# Fitting an antibody Fv to a DUF4258 domain-containing protein

A surface that mixes oily side chains with charged ones poses a chemical problem: a binder must cover the nonpolar atoms without stranding the charges away from water. The site considered here, on a DUF4258 domain-containing protein from the TACK group of archaea, was such a surface. Its helices, strands and loops placed leucines and exposed glycine backbone alongside arginine, lysine and glutamate.

Target sequence: MGIKEIDFTAHAKEKLKRLMGLGVTKEKVLEIIRNPEKIVYGRYGRRIAQGLLTGELVLRIVYEENEKILVITVYPCRRERYK

Starting Fv: VH: QVQLQQPGAEVVKPGASVRLSCKASGYELTDFQHNWVKQRPGQGLEWIGNIFLDFKFRNHNEKFKSKATLTADTSSSTAYMQLSSLTSDDSAVYYCARLVVILMSESYWGQGTTLTVSS VL: DVQMTQSPASLSVSVGETVTITCRASENIRDSVAWYQQKQGKSPQLLVYAADKLAAGVPSRFSGSGSGTQYSLKINSLQSEDFGSYYCQHSWRSPSTFGSGTKLEIK

Predicted complex (target, then binder):
Amino acid sequence: MGIKEIDFTAHAKEKLKRLMGLGVTKEKVLEIIRNPEKIVYGRYGRRIAQGLLTGELVLRIVYEENEKILVITVYPCRRERYK
Amino acid sequence: QVQLQQPGAEVVKPGASVRLSCKASGYELTDFQHNWVKQRPGQGLEWIGNIFLDFKFRNHNEKFKSKATLTADTSSSTAYMQLSSLTSDDSAVYYCARLVVILMSESYWGQGTTLTVSS
Amino acid sequence: DVQMTQSPASLSVSVGETVTITCRASENIRDSVAWYQQKQGKSPQLLVYAADKLAAGVPSRFSGSGSGTQYSLKINSLQSEDFGSYYCQHSWRSPSTFGSGTKLEIK
Repeated sequence: MGIKEIDFTAHAKEKLKRLMGLGVTKEKVLEIIRNPEKIVYGRYGRRIAQGLLTGELVLRIVYEENEKILVITVYPCRRERYK
Repeated sequence: QVQLQQPGAEVVKPGASVRLSCKASGYELTDFQHNWVKQRPGQGLEWIGNIFLDFKFRNHNEKFKSKATLTADTSSSTAYMQLSSLTSDDSAVYYCARLVVILMSESYWGQGTTLTVSS
Repeated sequence: DVQMTQSPASLSVSVGETVTITCRASENIRDSVAWYQQKQGKSPQLLVYAADKLAAGVPSRFSGSGSGTQYSLKINSLQSEDFGSYYCQHSWRSPSTFGSGTKLEIK
């Protein structure tokens, strides 16, 4: 039920293929972007949405937000490391 | 068509070790976690542990940490579990499986290997 | 470790009845629950993932529900092919423990 369209780079799609064994799907990415536990602002106008993946891991989603949301990459991170 | 193939039976003597195999086909072994599950006759499912080669995750149920060693060989697309110091309590069916994590909508199970530890 | 307390341990029921099987987790597991069916002599098969999502090919008489620490599997209008054992499992954190199981038998 998002307001903006969300798209994925070729790189982000490839990362999702490698992460599907951890339960990471496009649906999970959209869930986190729309209701993140934390947003961190990166260089060159990029943002990082962070949300729980499991009790031990968070998912970090690097994206650009203009008229559309473009997901650049995704990666898991240990829960203790995000604040 | 994803398949996990396991030998149907293994018979071993007490005190020995055995290496159970799980041959994967229809996907790349490195792309998924591979789980091992124990089921004694007439009893429930016990999670032993898993391995995810791509991210170098190995996890064990504490109960099995000294009993089971999980490895895999990508060149043969085969996951392995070695069980050591076998006793009659180790007699069970052992499954390998790709289990559901969070929003994964599919699981795949081997047919199980029946391990009998017999004098 | 997350403990999964499953009940009942067994049920003796007739075709056409409705049954509910429950699992209680020792902590909030954020809907990270799957339900598996195991018929005698066969490998388990997935019924429900993410607490309430039905796996492909599973009849709509099966449904999952719950949140937080309490989750349920419901079978409406039981069919003869539904007898067997049922297990919940969490995937919230390691170890990914199973519930103790529920054996569903013909009355």

All structures and outcomes described here were predicted by computation, and none was measured. Numbering is sequential along each chain; binder residues carry the label VH or VL, and unlabelled residues belong to the target. Each candidate was compared with the parent, the best design up to that point. The first parent was the starting Fv, which could not be placed reliably on the target.

## Candidate 1: VH M104V

The replacement VH M104V ranked worse than the parent. It exchanged a long, flexible side chain in CDR-H3 for a short, branched one. Neither complex was modelled with confidence, so no particular contact could be blamed, and methionine was kept.

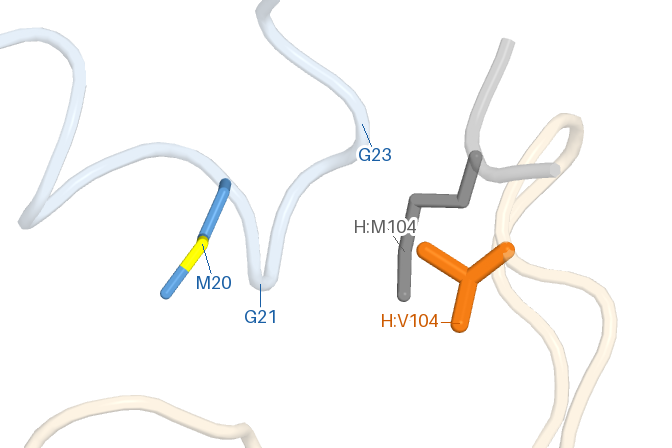
VH M104V is shown near target Met20, Gly21 and Gly23, with the old side chain gray, the new one orange and target residues blue, as in all the close-ups. Each close-up shows one of several predicted models, with close polar atoms joined by dashes; the text counts only contacts that most of the models share.

## Candidate 2: VL R93F

VL R93F, in CDR-L3, also ranked worse. An aromatic ring took the place of a positive charge, but the binding geometry remained too uncertain to explain the result. Arginine stayed.

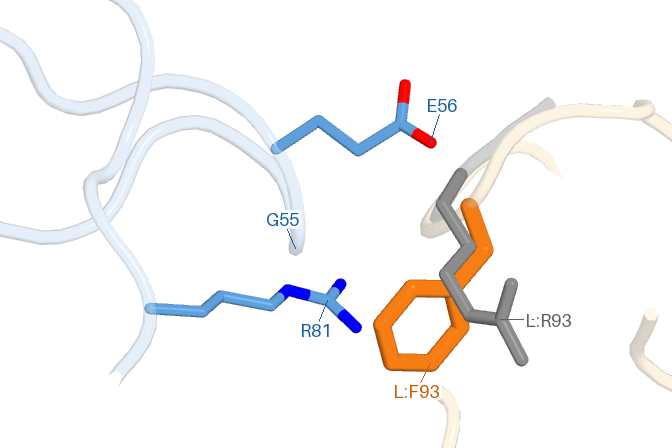
VL R93F is shown with target Gly55, Glu56 and Arg81.

## Candidate 3: VL K53N

The CDR-L2 replacement VL K53N was predicted to diminish binding. Asparagine is shorter than lysine and neutral, but without a dependable model of either complex, the cause was unclear. The parent was unchanged.

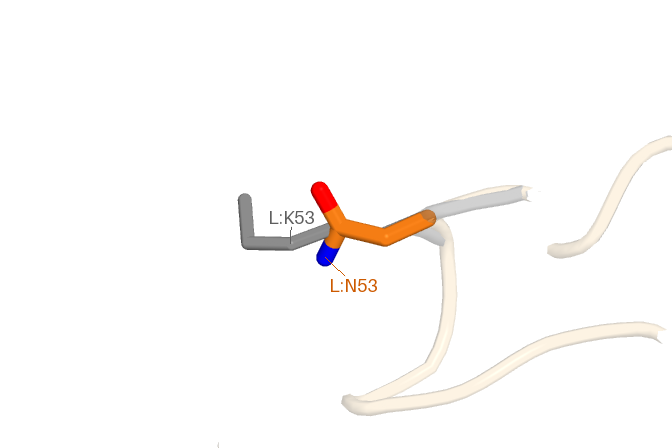
VL K53N is shown with the old binder laid onto the new pose and no target residue near enough to draw.

## Candidate 4: VH F52I

With VH F52I, the design ranked worse. This CDR-H2 position remained hydrophobic while losing its flat ring. Again no trustworthy contacts were available, and phenylalanine was retained.

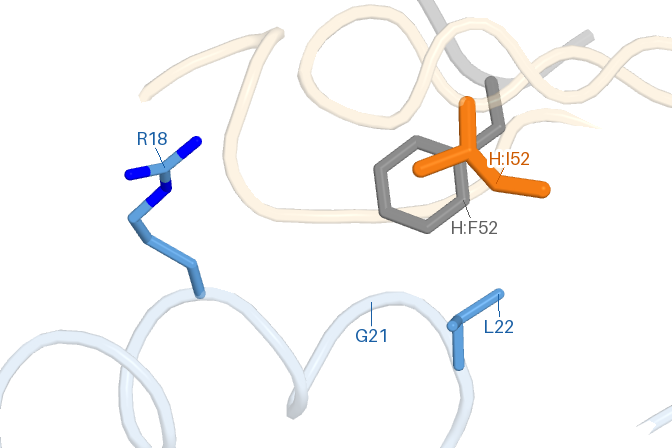
VH F52I is shown with target Arg18, Gly21 and Leu22.

## Candidate 5: VH Q33F

VH Q33F ranked far better than the parent. With glutamine at this CDR-H1 position the placement had been uncertain, whereas the new phenylalanine rested against Leu22 on a target helix. A nonpolar ring can shield a leucine from water without burying a polar amide, and this probably gave the Fv an anchor. The candidate became the parent.

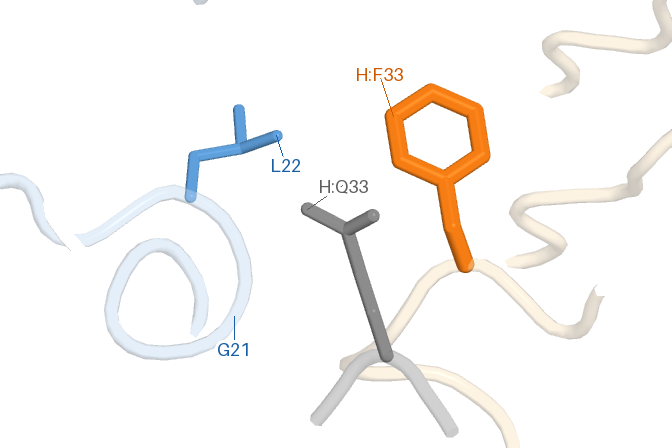
VH Q33F is shown with target Gly21 and Leu22.

## Candidate 6: VH V101T

In CDR-H3, VH V101T was predicted to boost binding. Valine had only grazed Thr54, and threonine, similar in shape but bearing a hydroxyl, made no persistent target contact. Nearby, VH Met104 gained contact with Gly23 while VH Ile102 lost contact with Thr54. The benefit therefore seemed indirect, perhaps arising from a shift of the loop. The replacement was carried forward.

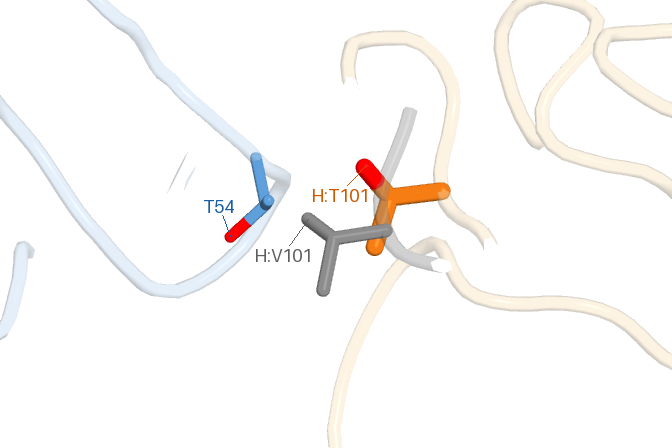
VH V101T is shown with target Thr54.

## Candidate 7: VH F33M

The candidate bearing VH F33M ranked far worse. In the parent, the ring lay against both Leu22 and Leu57; methionine merely brushed Leu22, and VH Phe57 also lost its contact with Arg78. Hydrophobicity alone was evidently insufficient. Taken with the glutamine result, this suggested a need for a broad, rigid nonpolar surface, and phenylalanine stayed.

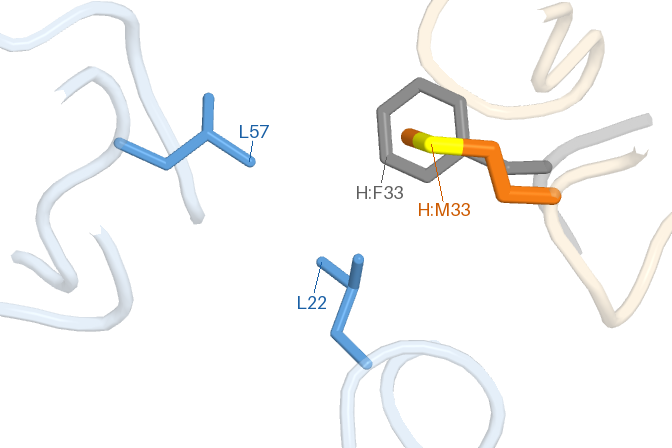
VH F33M is shown with target Leu22 and Leu57.

## Candidate 8: VL R93N

VL R93N left the ranking about the same. Arginine and asparagine both lay against Glu56. Although arginine beside glutamate might suggest an important charge pair, the positive charge appeared to contribute little. The replacement was not adopted.

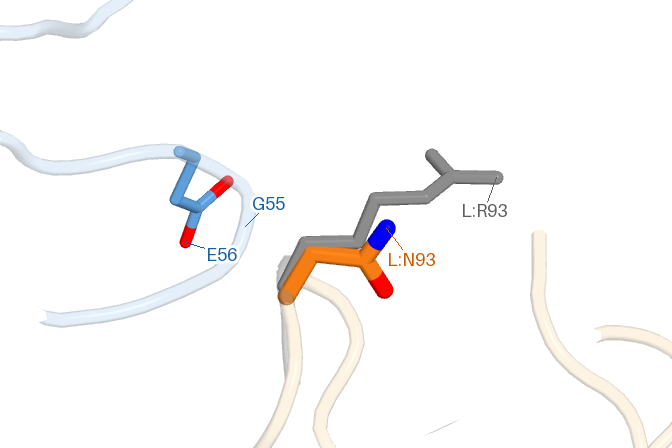
VL R93N is shown with target Gly55 and Glu56.

## Candidate 9: VH F55A

Predicted binding diminished with VH F55A. The CDR-H2 phenylalanine had covered Leu19 and Pro76, whereas alanine kept only a glancing contact with Pro76. VH Asp31 gained contact with Arg18, but this apparently could not offset the lost nonpolar packing. The ring was kept.

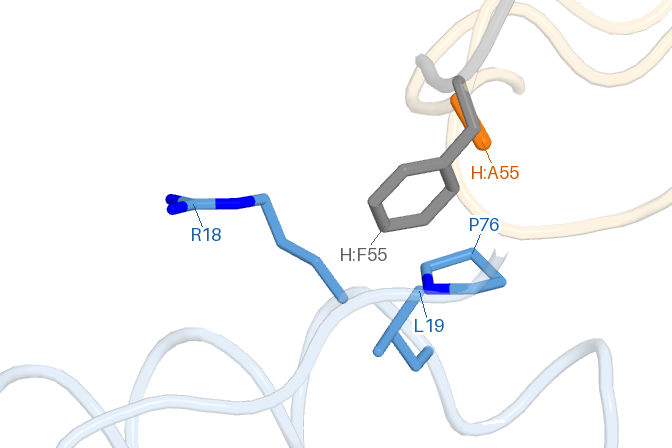
VH F55A is shown with target Arg18, Leu19 and Pro76.

## Candidate 10: VH L103V

VH L103V ranked far worse. Both side chains at this CDR-H3 position sat against Gly23, so the contacts did not explain the size of the loss. Valine branches closer to the backbone than leucine and may have constrained the loop unfavorably. Leucine remained.

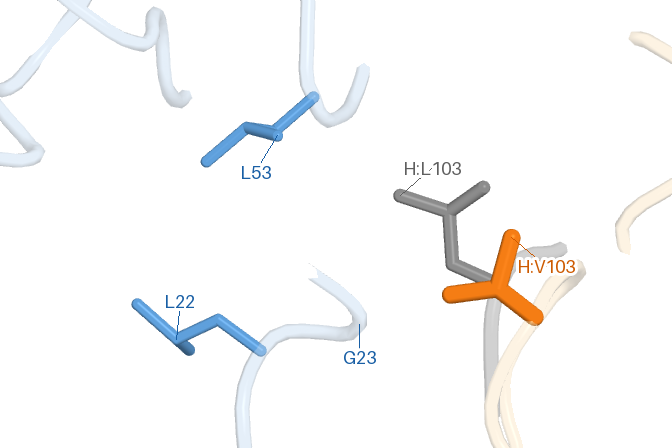
VH L103V is shown with target Leu22, Gly23 and Leu53.

## Candidate 11: VH F32Y

Little changed in the ranking with VH F32Y. Either ring at this CDR-H1 position lay against Gly21, whose lack of a side chain lets a flat group approach the backbone. The added hydroxyl brought no evident advantage, and the parent stood.

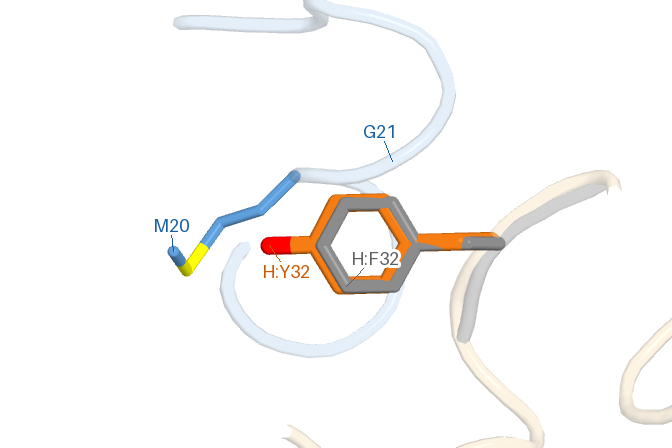
VH F32Y is shown with target Met20 and Gly21.

## Candidate 12: VH L103G

Removing a side chain through VH L103G gave a candidate that ranked worse. Contact with Gly23 became marginal, and neighboring VH Met104 no longer reached Leu22. Lost packing and a looser loop were plausible causes. Because glycine cost less than valine had, size alone could not account for this position. Leucine was retained.

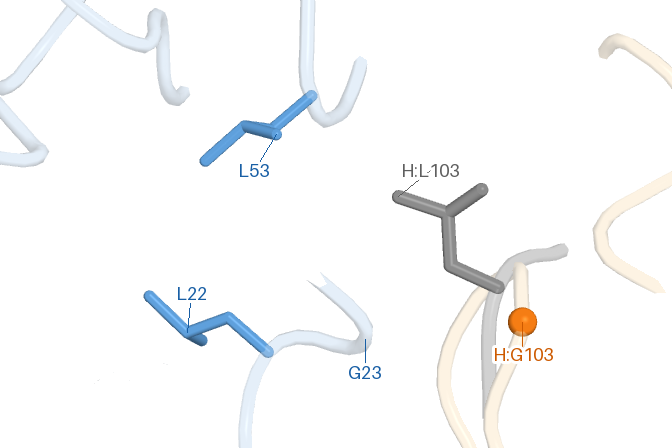
VH L103G is shown with target Leu22, Gly23 and Leu53.

## Candidate 13: VH L103F

VH L103F was likewise predicted to diminish binding. Phenylalanine preserved leucine's contact with Gly23 and extended to Lys28 and Leu53, yet the wider reach did not help. With smaller and larger residues all disfavored, leucine's particular shape seemed to suit the site, and it stayed.

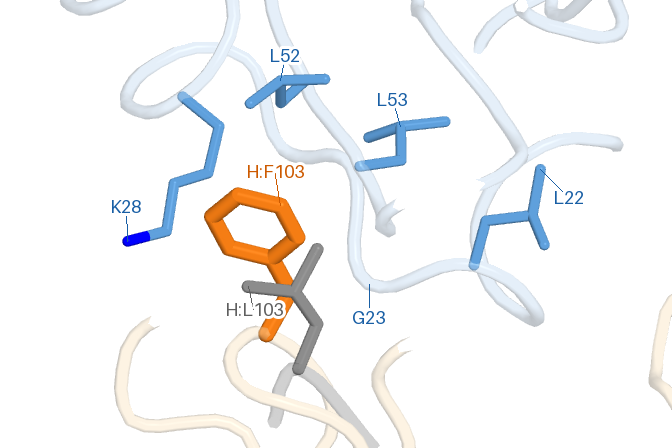
VH L103F is shown with target Leu22, Gly23, Lys28, Leu52 and Leu53.

## Candidate 14: VH D31Y

The CDR-H1 replacement VH D31Y ranked better. Aspartate had made only faint contact with Arg18 and Gly21. Tyrosine lay against Arg18, and its backbone formed a hydrogen bond with the backbone of Gly21. An aromatic face can accommodate both the aliphatic stem and the flat charged head of arginine, which may have been worth more than a poorly engaged opposite charge. This candidate became the parent.

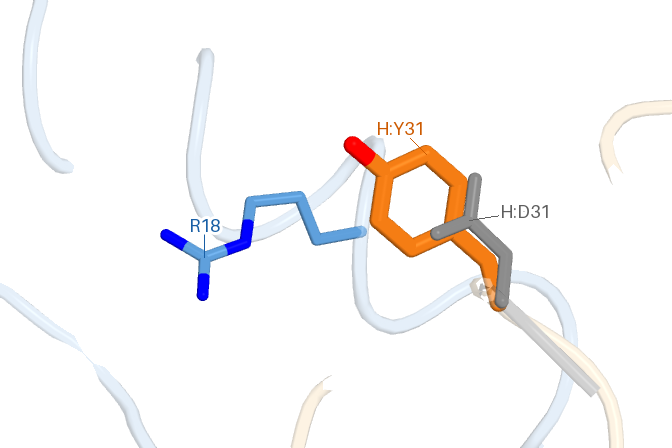
VH D31Y is shown with target Arg18.

## Candidate 15: VL R93W

VL R93W ranked about level with the parent. Tryptophan lay against Gly55 where arginine had met Glu56, and VL Ser94 lost a hydrogen bond to Glu56. The gain and losses may have cancelled. Arginine was kept.

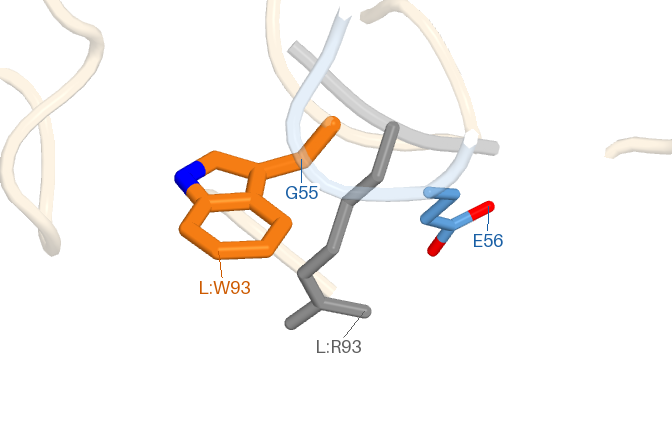
VL R93W is shown with target Gly55 and Glu56.

## Candidate 16: VH F32Y

Tried on the current parent, VH F32Y again ranked about the same. Phenylalanine now touched Met20 as well as Gly21, while tyrosine touched only Gly21. The difference appeared to matter little, and the replacement was not adopted.

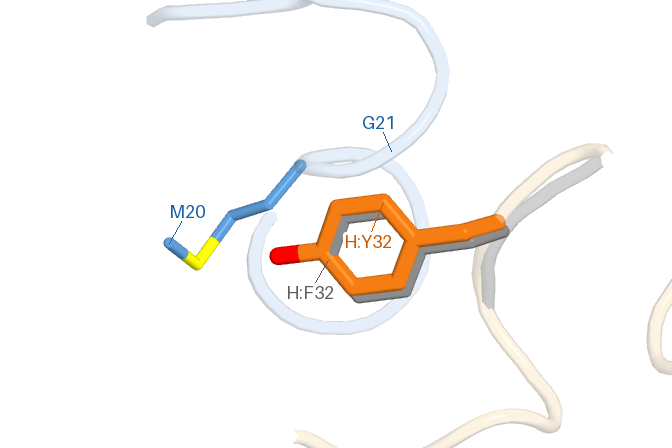
VH F32Y is shown with target Met20 and Gly21.

## The resulting design

The best design was candidate 14, carrying VH D31Y + Q33F + V101T. It ranked far better than the starting Fv, and its interface was predicted with confidence.

Final Fv: VH: QVQLQQPGAEVVKPGASVRLSCKASGYELTYFFHNWVKQRPGQGLEWIGNIFLDFKFRNHNEKFKSKATLTADTSSSTAYMQLSSLTSDDSAVYYCARLVTILMSESYWGQGTTLTVSS VL: DVQMTQSPASLSVSVGETVTITCRASENIRDSVAWYQQKQGKSPQLLVYAADKLAAGVPSRFSGSGSGTQYSLKINSLQSEDFGSYYCQHSWRSPSTFGSGTKLEIK

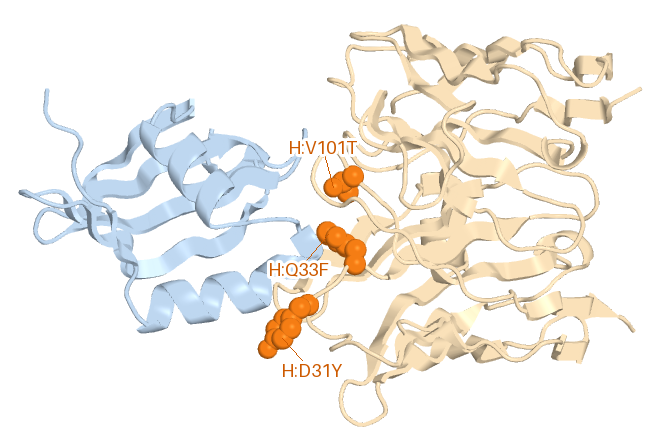
The whole final complex is shown with the target pale blue, the binder pale orange and the side chains that differ from the start as orange spheres.

## What the predictions favored at this site

The predictions favored aromatic coverage of the target's nonpolar patch. VH Phe33, against Leu22 and Leu57, had the strongest support, followed by VH Phe55 over Leu19 and Pro76, and VH Tyr31 against Arg18. VH Phe52 and VH Phe57 extended this coverage in the model, and VH position 32 accepted phenylalanine or tyrosine over Gly21.

CDR-H3 was best served by VH Leu103 against Gly23 and Lys28, beside VH Met104 along Gly21 to Gly23, with threonine preferred to valine at VH position 101.

Polar contacts completed the modelled interface, although their importance was not tested directly. VH Asp54 formed a salt bridge with Arg18, and VH Asn59 and the backbone of VH Arg58 hydrogen-bonded to Arg78. VL Trp92 covered Thr54 and Gly55, with a backbone hydrogen bond to the latter, while VL Ser94 hydrogen-bonded to Glu56. Once the Fv was reliably placed, VL position 93 tolerated arginine, asparagine or tryptophan.

The predictions argued against giving up the rings at VH positions 33 and 55, or changing VH Leu103 to valine, glycine or phenylalanine. Overall, they favored side chains shaped to their target partners over those that merely added contacts or offered an opposite charge.